# Mutations at the interface of a minibinder with GDP-mannose pyrophosphatase

The starting design is an 81-residue minibinder against a gammaproteobacterial GDP-mannose pyrophosphatase. All structures and outcomes here come from computational prediction, and real binding may differ.

Target sequence: MKRLVLESVDWINIVAVTPDNESVMVRQYRFGIEACTLETPGGMVDEGETPLEAAKRELLEETGYTSDDWTYLGAVEPNPAFHPHLCHHFLAANAYRVGEMELGAGEAIQLELCNLEQLQAAINDGSLRHALALSALSRVFRLWERPFTPAFATFTRL

Starting design: QTVTADAELRDRDPNGRPRDTATATIIKVKRDDDGDPTRVRIELSASDEDGNPVRPSRALAAAMVVTVSVDGEPRLQAFFN

Predicted complex (target, then binder):
Amino acid sequence: MKRLVLESVDWINIVAVTPDNESVMVRQYRFGIEACTLETPGGMVDEGETPLEAAKRELLEETGYTSDDWTYLGAVEPNPAFHPHLCHHFLAANAYRVGEMELGAGEAIQLELCNLEQLQAAINDGSLRHALALSALSRVFRLWERPFTPAFATFTRL
Amino acid sequence: QTVTADAELRDRDPNGRPRDTATATIIKVKRDDDGDPTRVRIELSASDEDGNPVRPSRALAAAMVVTVSVDGEPRLQAFFN
Repeated sequence: MKRLVLESVDWINIVAVTPDNESVMVRQYRFGIEACTLETPGGMVDEGETPLEAAKRELLEETGYTSDDWTYLGAVEPNPAFHPHLCHHFLAANAYRVGEMELGAGEAIQLELCNLEQLQAAINDGSLRHALALSALSRVFRLWERPFTPAFATFTRL
Repeated sequence: QTVTADAELRDRDPNGRPRDTATATIIKVKRDDDGDPTRVRIELSASDEDGNPVRPSRALAAAMVVTVSVDGEPRLQAFFN
């Protein structure tokens, strides 16, 4: 069977960090899991944009925040089997609010500033679980401490 | 062989009906020596329920699903979150 590849647009997300070391996060309700999820701001790169231009636009639109200090954190391939697009990660350091969120009709997004302890708590309770958000955040923050795992770390035979 | 692309915005409201409409437009199809498609490039667009354009990159508002078919048979399905 011959493989078919789908080409479309790249994706971006942003770790935006305030001077007080809080990440600018977004929370939205996901009906399919009947829960809110905590995610980094992000979106698709529009035609004619660079990834950096898209990152600045999405951060501003989704959160009302901006930054004068941007760093490229690299990219990952969310769907390498069939879709060669990248998700570009950016750090927006010393982020500050310049306006209101520019949400479309029917969007229910809540802005939330999270320090590291709150991010770790969100990982532990499962509200922060989006793979691309974790990928981007982990390049800026130490999200996990590995517990010492004594000899009880065994496998279960089935 | 006819290549088509269909896009759907999945809004998970209680009625299970999307509020926005999405369109995938085929820009280019690459084919092998037998004429079989090997690569399809698309552009995405979306409209609200009143027909006004909306940016398909509203990642937090919708899950977009694109299905690419060859001669009416689905060959690939991609999810954008």

The binder's third strand pairs with the target's backbone at Val5 and Glu7. Beside it, binder Asp32, Asp34 and Asp36 form salt bridges with target Lys2, and binder Leu76 rests on target Leu4, Leu6 and Phe82. Farther along, binder Arg55 pairs with target Asp46 and Glu61.

Each variant is compared with its parent, the best design up to that point. Mutations are always in the binder.

## The strands and their flanking loops

The first variant combines D11E and L76I and scores level with the parent, so neither is kept. Binder Glu11 packs on target Phe31, which the aspartate only grazed. Binder Ile76 adds target Val5 to the leucine's contacts, while binder Val68 leaves target Leu4.

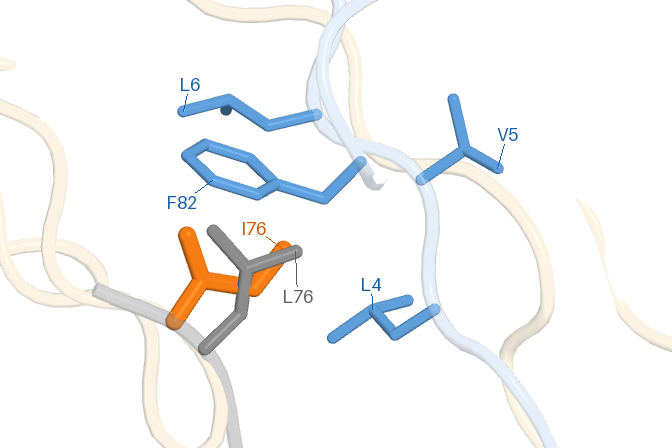
L76I beside target Leu4, Val5, Leu6 and Phe82, with the old side chain gray, the new one orange and target residues blue. Dashes in these pictures mark polar contacts in a single prediction; a bond that most other predictions lack is treated as absent in the text.

With A78H, computed binding is essentially unchanged, and the parent stays. The alanine scarcely reaches target Leu6, whereas histidine lies against target Leu6, Asn79 and His83. Binder Phe80 loses its own contact with target His83, which may offset the gain.

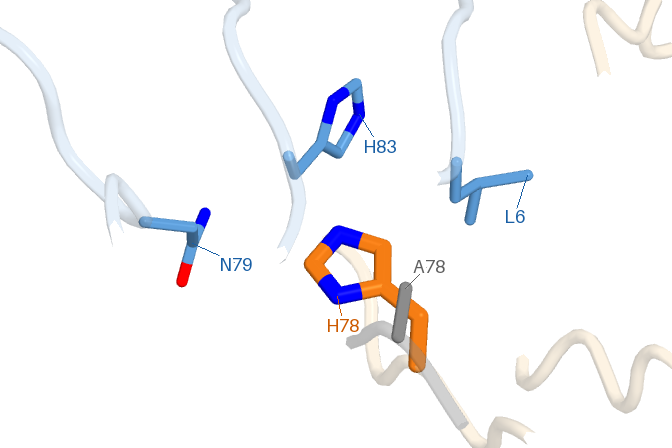
A78H with target Leu6, Asn79 and His83.

I42M scores below the parent and is dropped. Either side chain packs on target Leu6, and the backbone hydrogen bond to target Glu7 survives, although binder Phe80 leaves target His83. The β-branched isoleucine may support the paired strand better than flexible methionine.

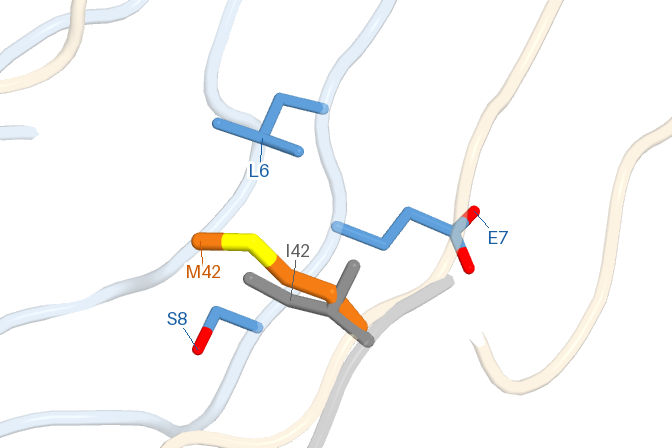
I42M near target Leu6, Glu7 and Ser8.

Together, D36E and L60M make no appreciable difference to computed binding and are not retained. The longer acid keeps the salt bridge to target Lys2, and binder position 60 has no persistent target contact with either side chain.

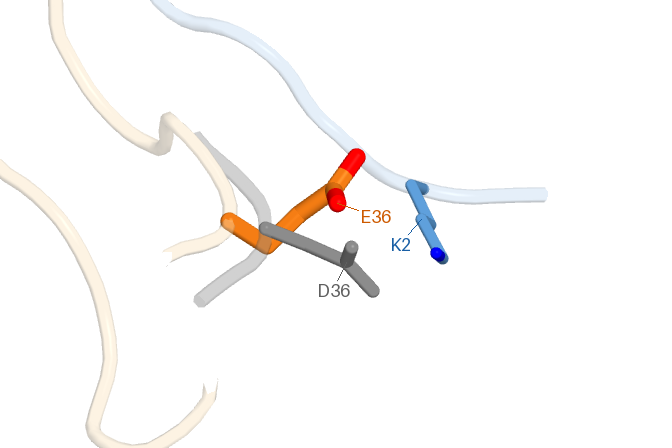
D36E next to target Lys2.

When E43R is combined with L76I, computed binding goes up, and this variant becomes the parent. Binder Glu43 sat near another negative charge, target Glu47; arginine turns that likely repulsion into a salt bridge. Binder Ile76 touches the same residues as the leucine. The charge reversal is the likelier cause, since L76I also appeared in a neutral variant, but neither mutation is tested alone.

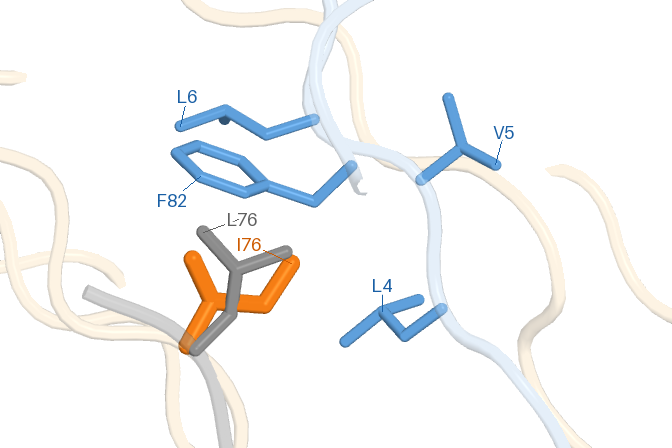
L76I among target Leu4, Val5, Leu6 and Phe82.

Computed binding goes down with D11I and D34W, and both are discarded. Neither new side chain settles on the target. Binder Asp11 had only a marginal contact with target Phe31, but Asp34 had a salt bridge to target Lys2, and the one from binder Asp32 disappears too. Disrupting this acidic cluster plausibly explains the decline.

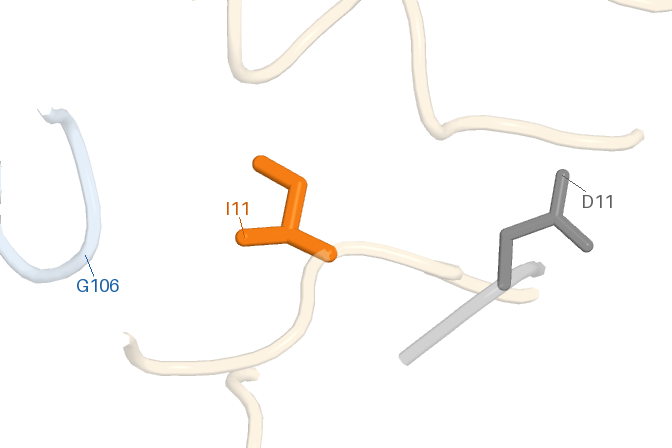
D11I near target Gly106, with the old binder overlaid on the new pose.

## The helix and neighboring contacts

A variant carrying R19A and R58K scores above the parent and replaces it. Binder position 19 makes no lasting target contact before or after. In the parent, Arg58 of the binder helix forms salt bridges with target Glu39 and Glu62 and hydrogen bonds with target Gln28 and the Thr40 backbone. Lysine preserves these and gains packing on target Trp11 and Gly43. Its smaller charged group may fit better, though R19A could also contribute.

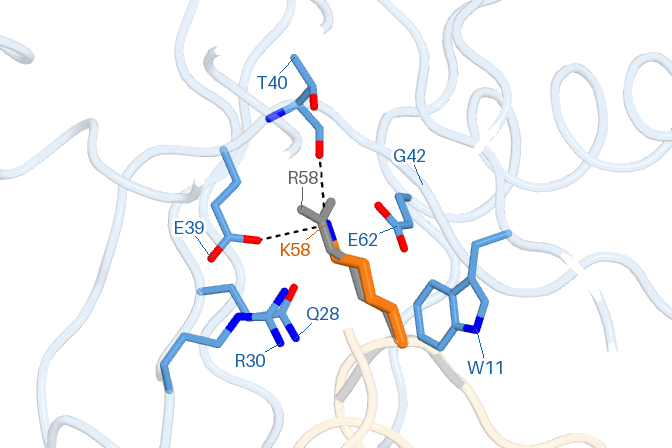
R58K surrounded by target Trp11, Gln28, Arg30, Glu39, Thr40, Gly42 and Glu62.

D11S with K58Y scores far below the parent and is rejected. Binder Tyr58 hydrogen-bonds to target Glu39 but cannot make either of the lysine's salt bridges, and it loses target Trp11 and Gln28. Binder Ser11 also gives up packing on target Phe31. Removing a positive charge from between two glutamates is probably the larger cost.

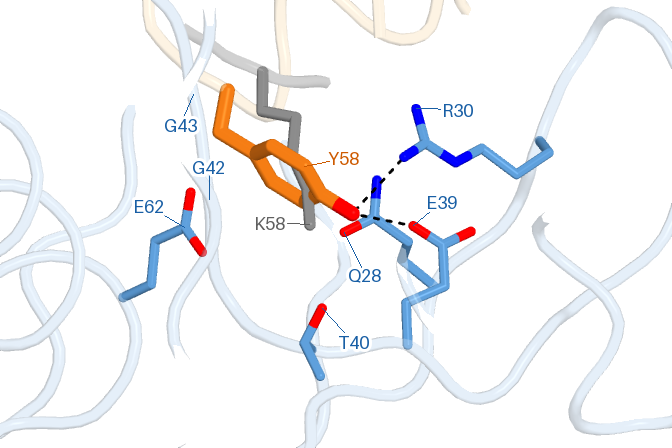
K58Y with target Gln28, Arg30, Glu39, Thr40, Gly42, Gly43 and Glu62.

For R39H and R75Y, computed binding goes down, so the parent stands. Binder His39 still packs on target Val5 but lacks the arginine's salt bridge to target Glu7. Binder Tyr75 only brushes the target, losing a hydrogen bond to the backbone of target Lys2. Either loss could matter.

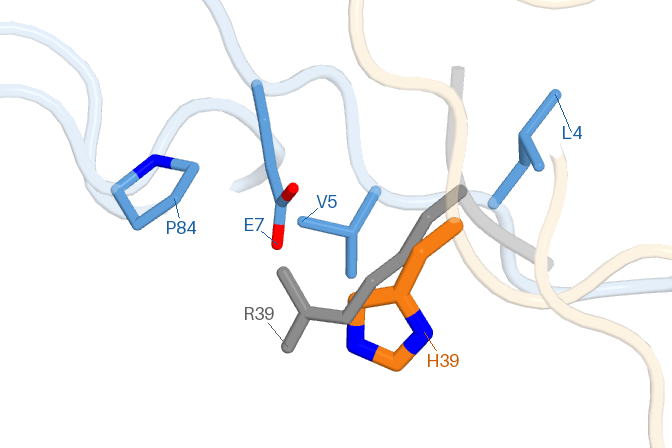
R39H alongside target Leu4, Val5, Glu7 and Pro84.

P56V alone makes computed binding go up and is carried forward. Both proline and valine pack on target Met44, and the new contacts arise elsewhere. Binder Lys58 gains a backbone hydrogen bond with target Gln28, binder Ala59 meets target Ile109, and binder Phe80 meets target Trp11. Freeing the loop from the proline ring may let the adjoining helix seat better.

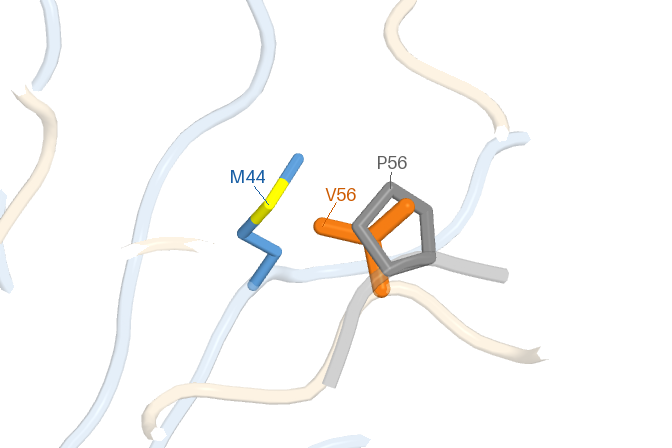
P56V against target Met44.

The pair N15E and A63V scores far below the parent and is not adopted. Binder Asn15 packed on target Ala108 and binder Ala63 on target Phe31, and neither replacement holds a contact. Binder Pro14 also leaves target Tyr29. Valine may crowd the helix face, or the new glutamate may be repelled by target Glu107; this variant cannot separate the two.

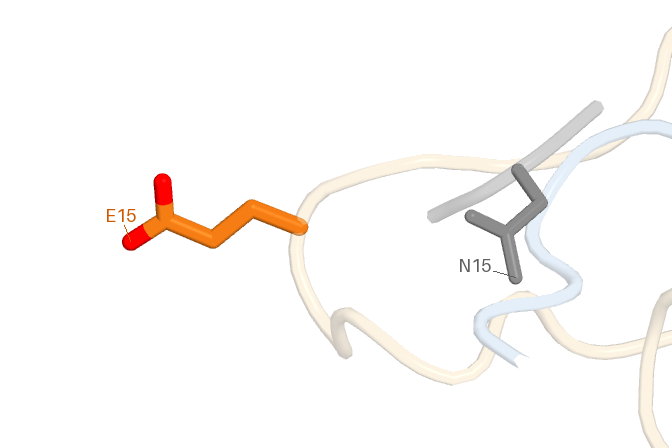
N15E, with the old binder overlaid on the new pose and no target residue close enough to draw.

With A63P by itself, computed binding goes down sharply, and the alanine is kept. The contact with target Phe31 vanishes and the binder shifts, taking its Arg10 off target Phe31, its Pro14 off target Tyr29 and its Lys58 off target Trp11. Proline lacks a backbone amide hydrogen and may distort the helix. Valine and proline are both poorer helix formers than alanine, which could link this result to the previous one.

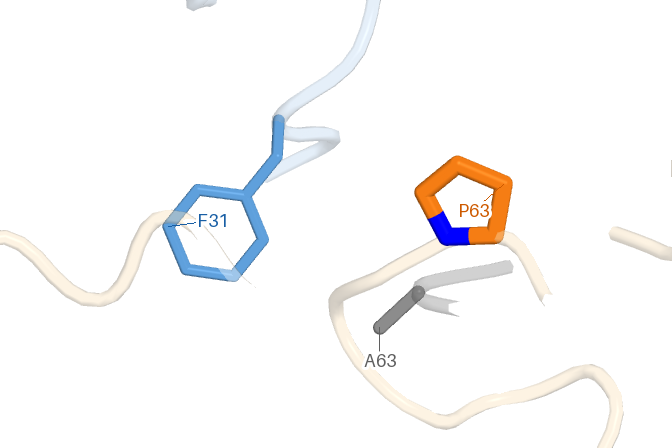
A63P near target Phe31.

D34E together with A59I scores far below the parent, which is retained. Binder Glu34 preserves the salt bridge to target Lys2. Binder Ile59, however, loses the alanine's packing on target Glu107 and Ile109, and the binder again shifts, shedding the contacts made by its Arg10 and Pro14. Excess bulk at position 59 is the more plausible cause.

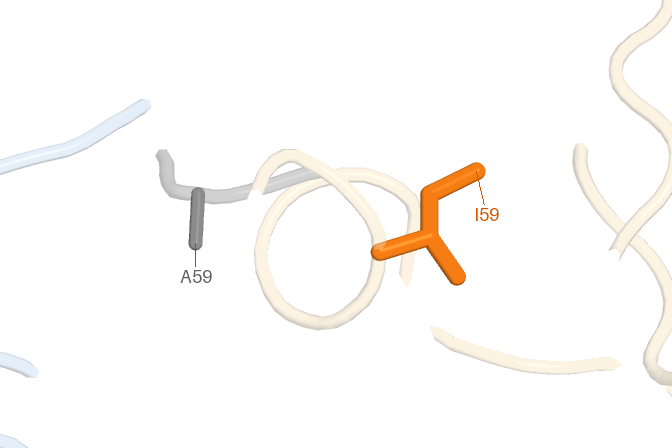
A59I, with the old binder overlaid on the new pose and no target residue within drawing range.

## Around the rim of the interface

F79L scores on a par with the parent and is left out. Neither side chain at this binder loop position stays in contact with the target, consistent with the neutral result.

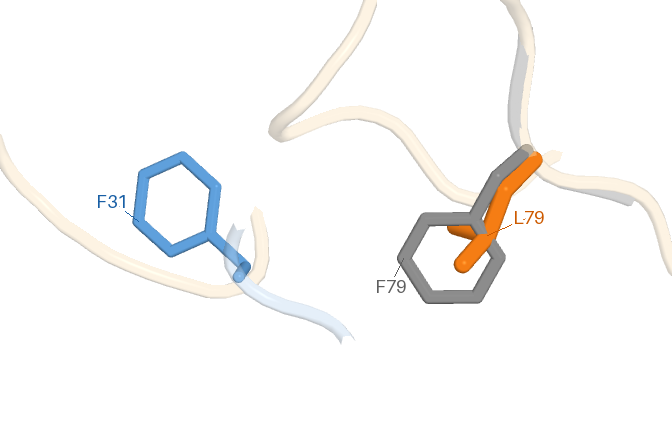
F79L with target Phe31.

V40M makes computed binding go down and is set aside. Methionine keeps the backbone hydrogen bonds to target Val5 and Glu7 and extends its packing from target Leu4 to Leu6, but binder Asp34 loses its salt bridge to target Lys2. As at position 42, a β-branched residue may suit the strand better despite the added contact.

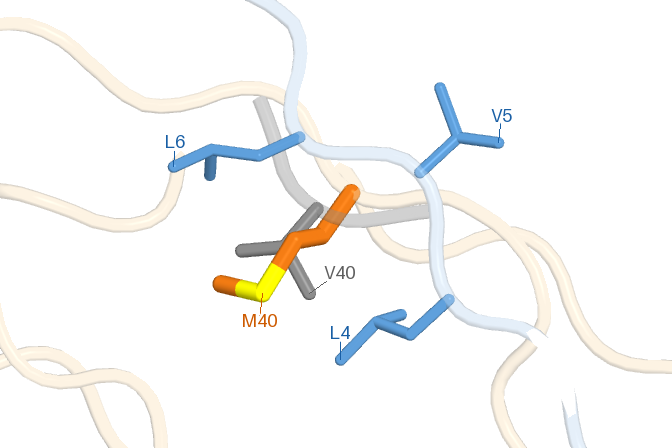
V40M beside target Leu4, Val5 and Leu6.

Combining A59E and A78I sends computed binding down steeply, and neither is carried forward. Binder Ile78 packs on target Phe82, as alanine did. Binder Glu59 gains a hydrogen bond to the backbone of target Ala108, but loses target Ile109 and places an acid against target Glu107. Neighboring binder Lys58 loses its packing and backbone hydrogen bond with target Gln28. This again suggests little room at position 59, although neither substitution there is isolated.

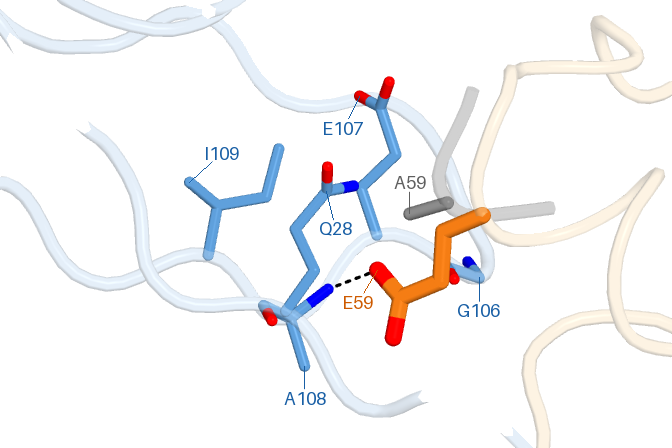
A59E near target Gln28, Gly106, Glu107, Ala108 and Ile109.

P18E leaves computed binding about where it was and is not kept. The proline barely reaches target Ala105 and Gly106, and the glutamate holds no contact. Binder Asn15 picks up target Tyr29 while binder Ala59 loses target Ile109, with no evident net effect.

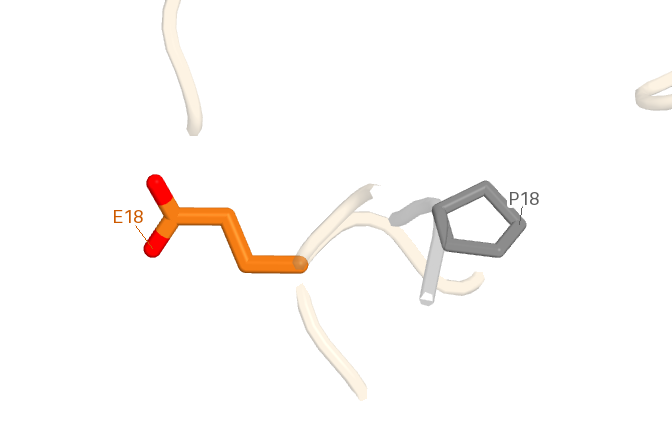
P18E, with the old binder overlaid on the new pose and no target residue near enough to show.

## The resulting interface

The best design carries R19A, E43R, P56V, R58K and L76I. It scores far above the starting design, and its interface is predicted with confidence.

Final design: QTVTADAELRDRDPNGRPADTATATIIKVKRDDDGDPTRVRIRLSASDEDGNPVRVSKALAAAMVVTVSVDGEPRIQAFFN

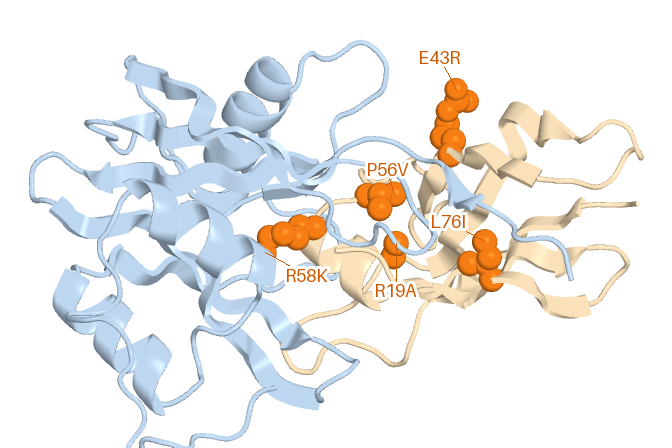
The final complex, with the target pale blue, the binder pale orange and side chains that differ from the start as orange spheres.

The predictions favor a binder strand paired with target Val5 and Glu7, with β-branched residues at binder positions 40 and 42 rather than methionine. Leucine or isoleucine at binder position 76 covers target Leu4, Leu6 and Phe82, while binder Phe80 and Asn81 pack on target Trp11.

They also favor complementary charges: acids at binder positions 32, 34 and 36 around target Lys2, and binder arginines at 39 for target Glu7, at 43 for target Glu47 and at 55 for target Asp46 and Glu61. Binder position 58 appears to need a positive charge, with lysine reaching target Glu39 and Gln28 in the best design.

Just before the binder helix, the predictions prefer valine to proline at position 56, against target Met44. Within the helix, they point to alanine at 59, facing target Glu107 and Ile109, and at 63, facing target Phe31. Larger side chains at these two sites, proline at 63 and acids placed against target glutamates are best avoided.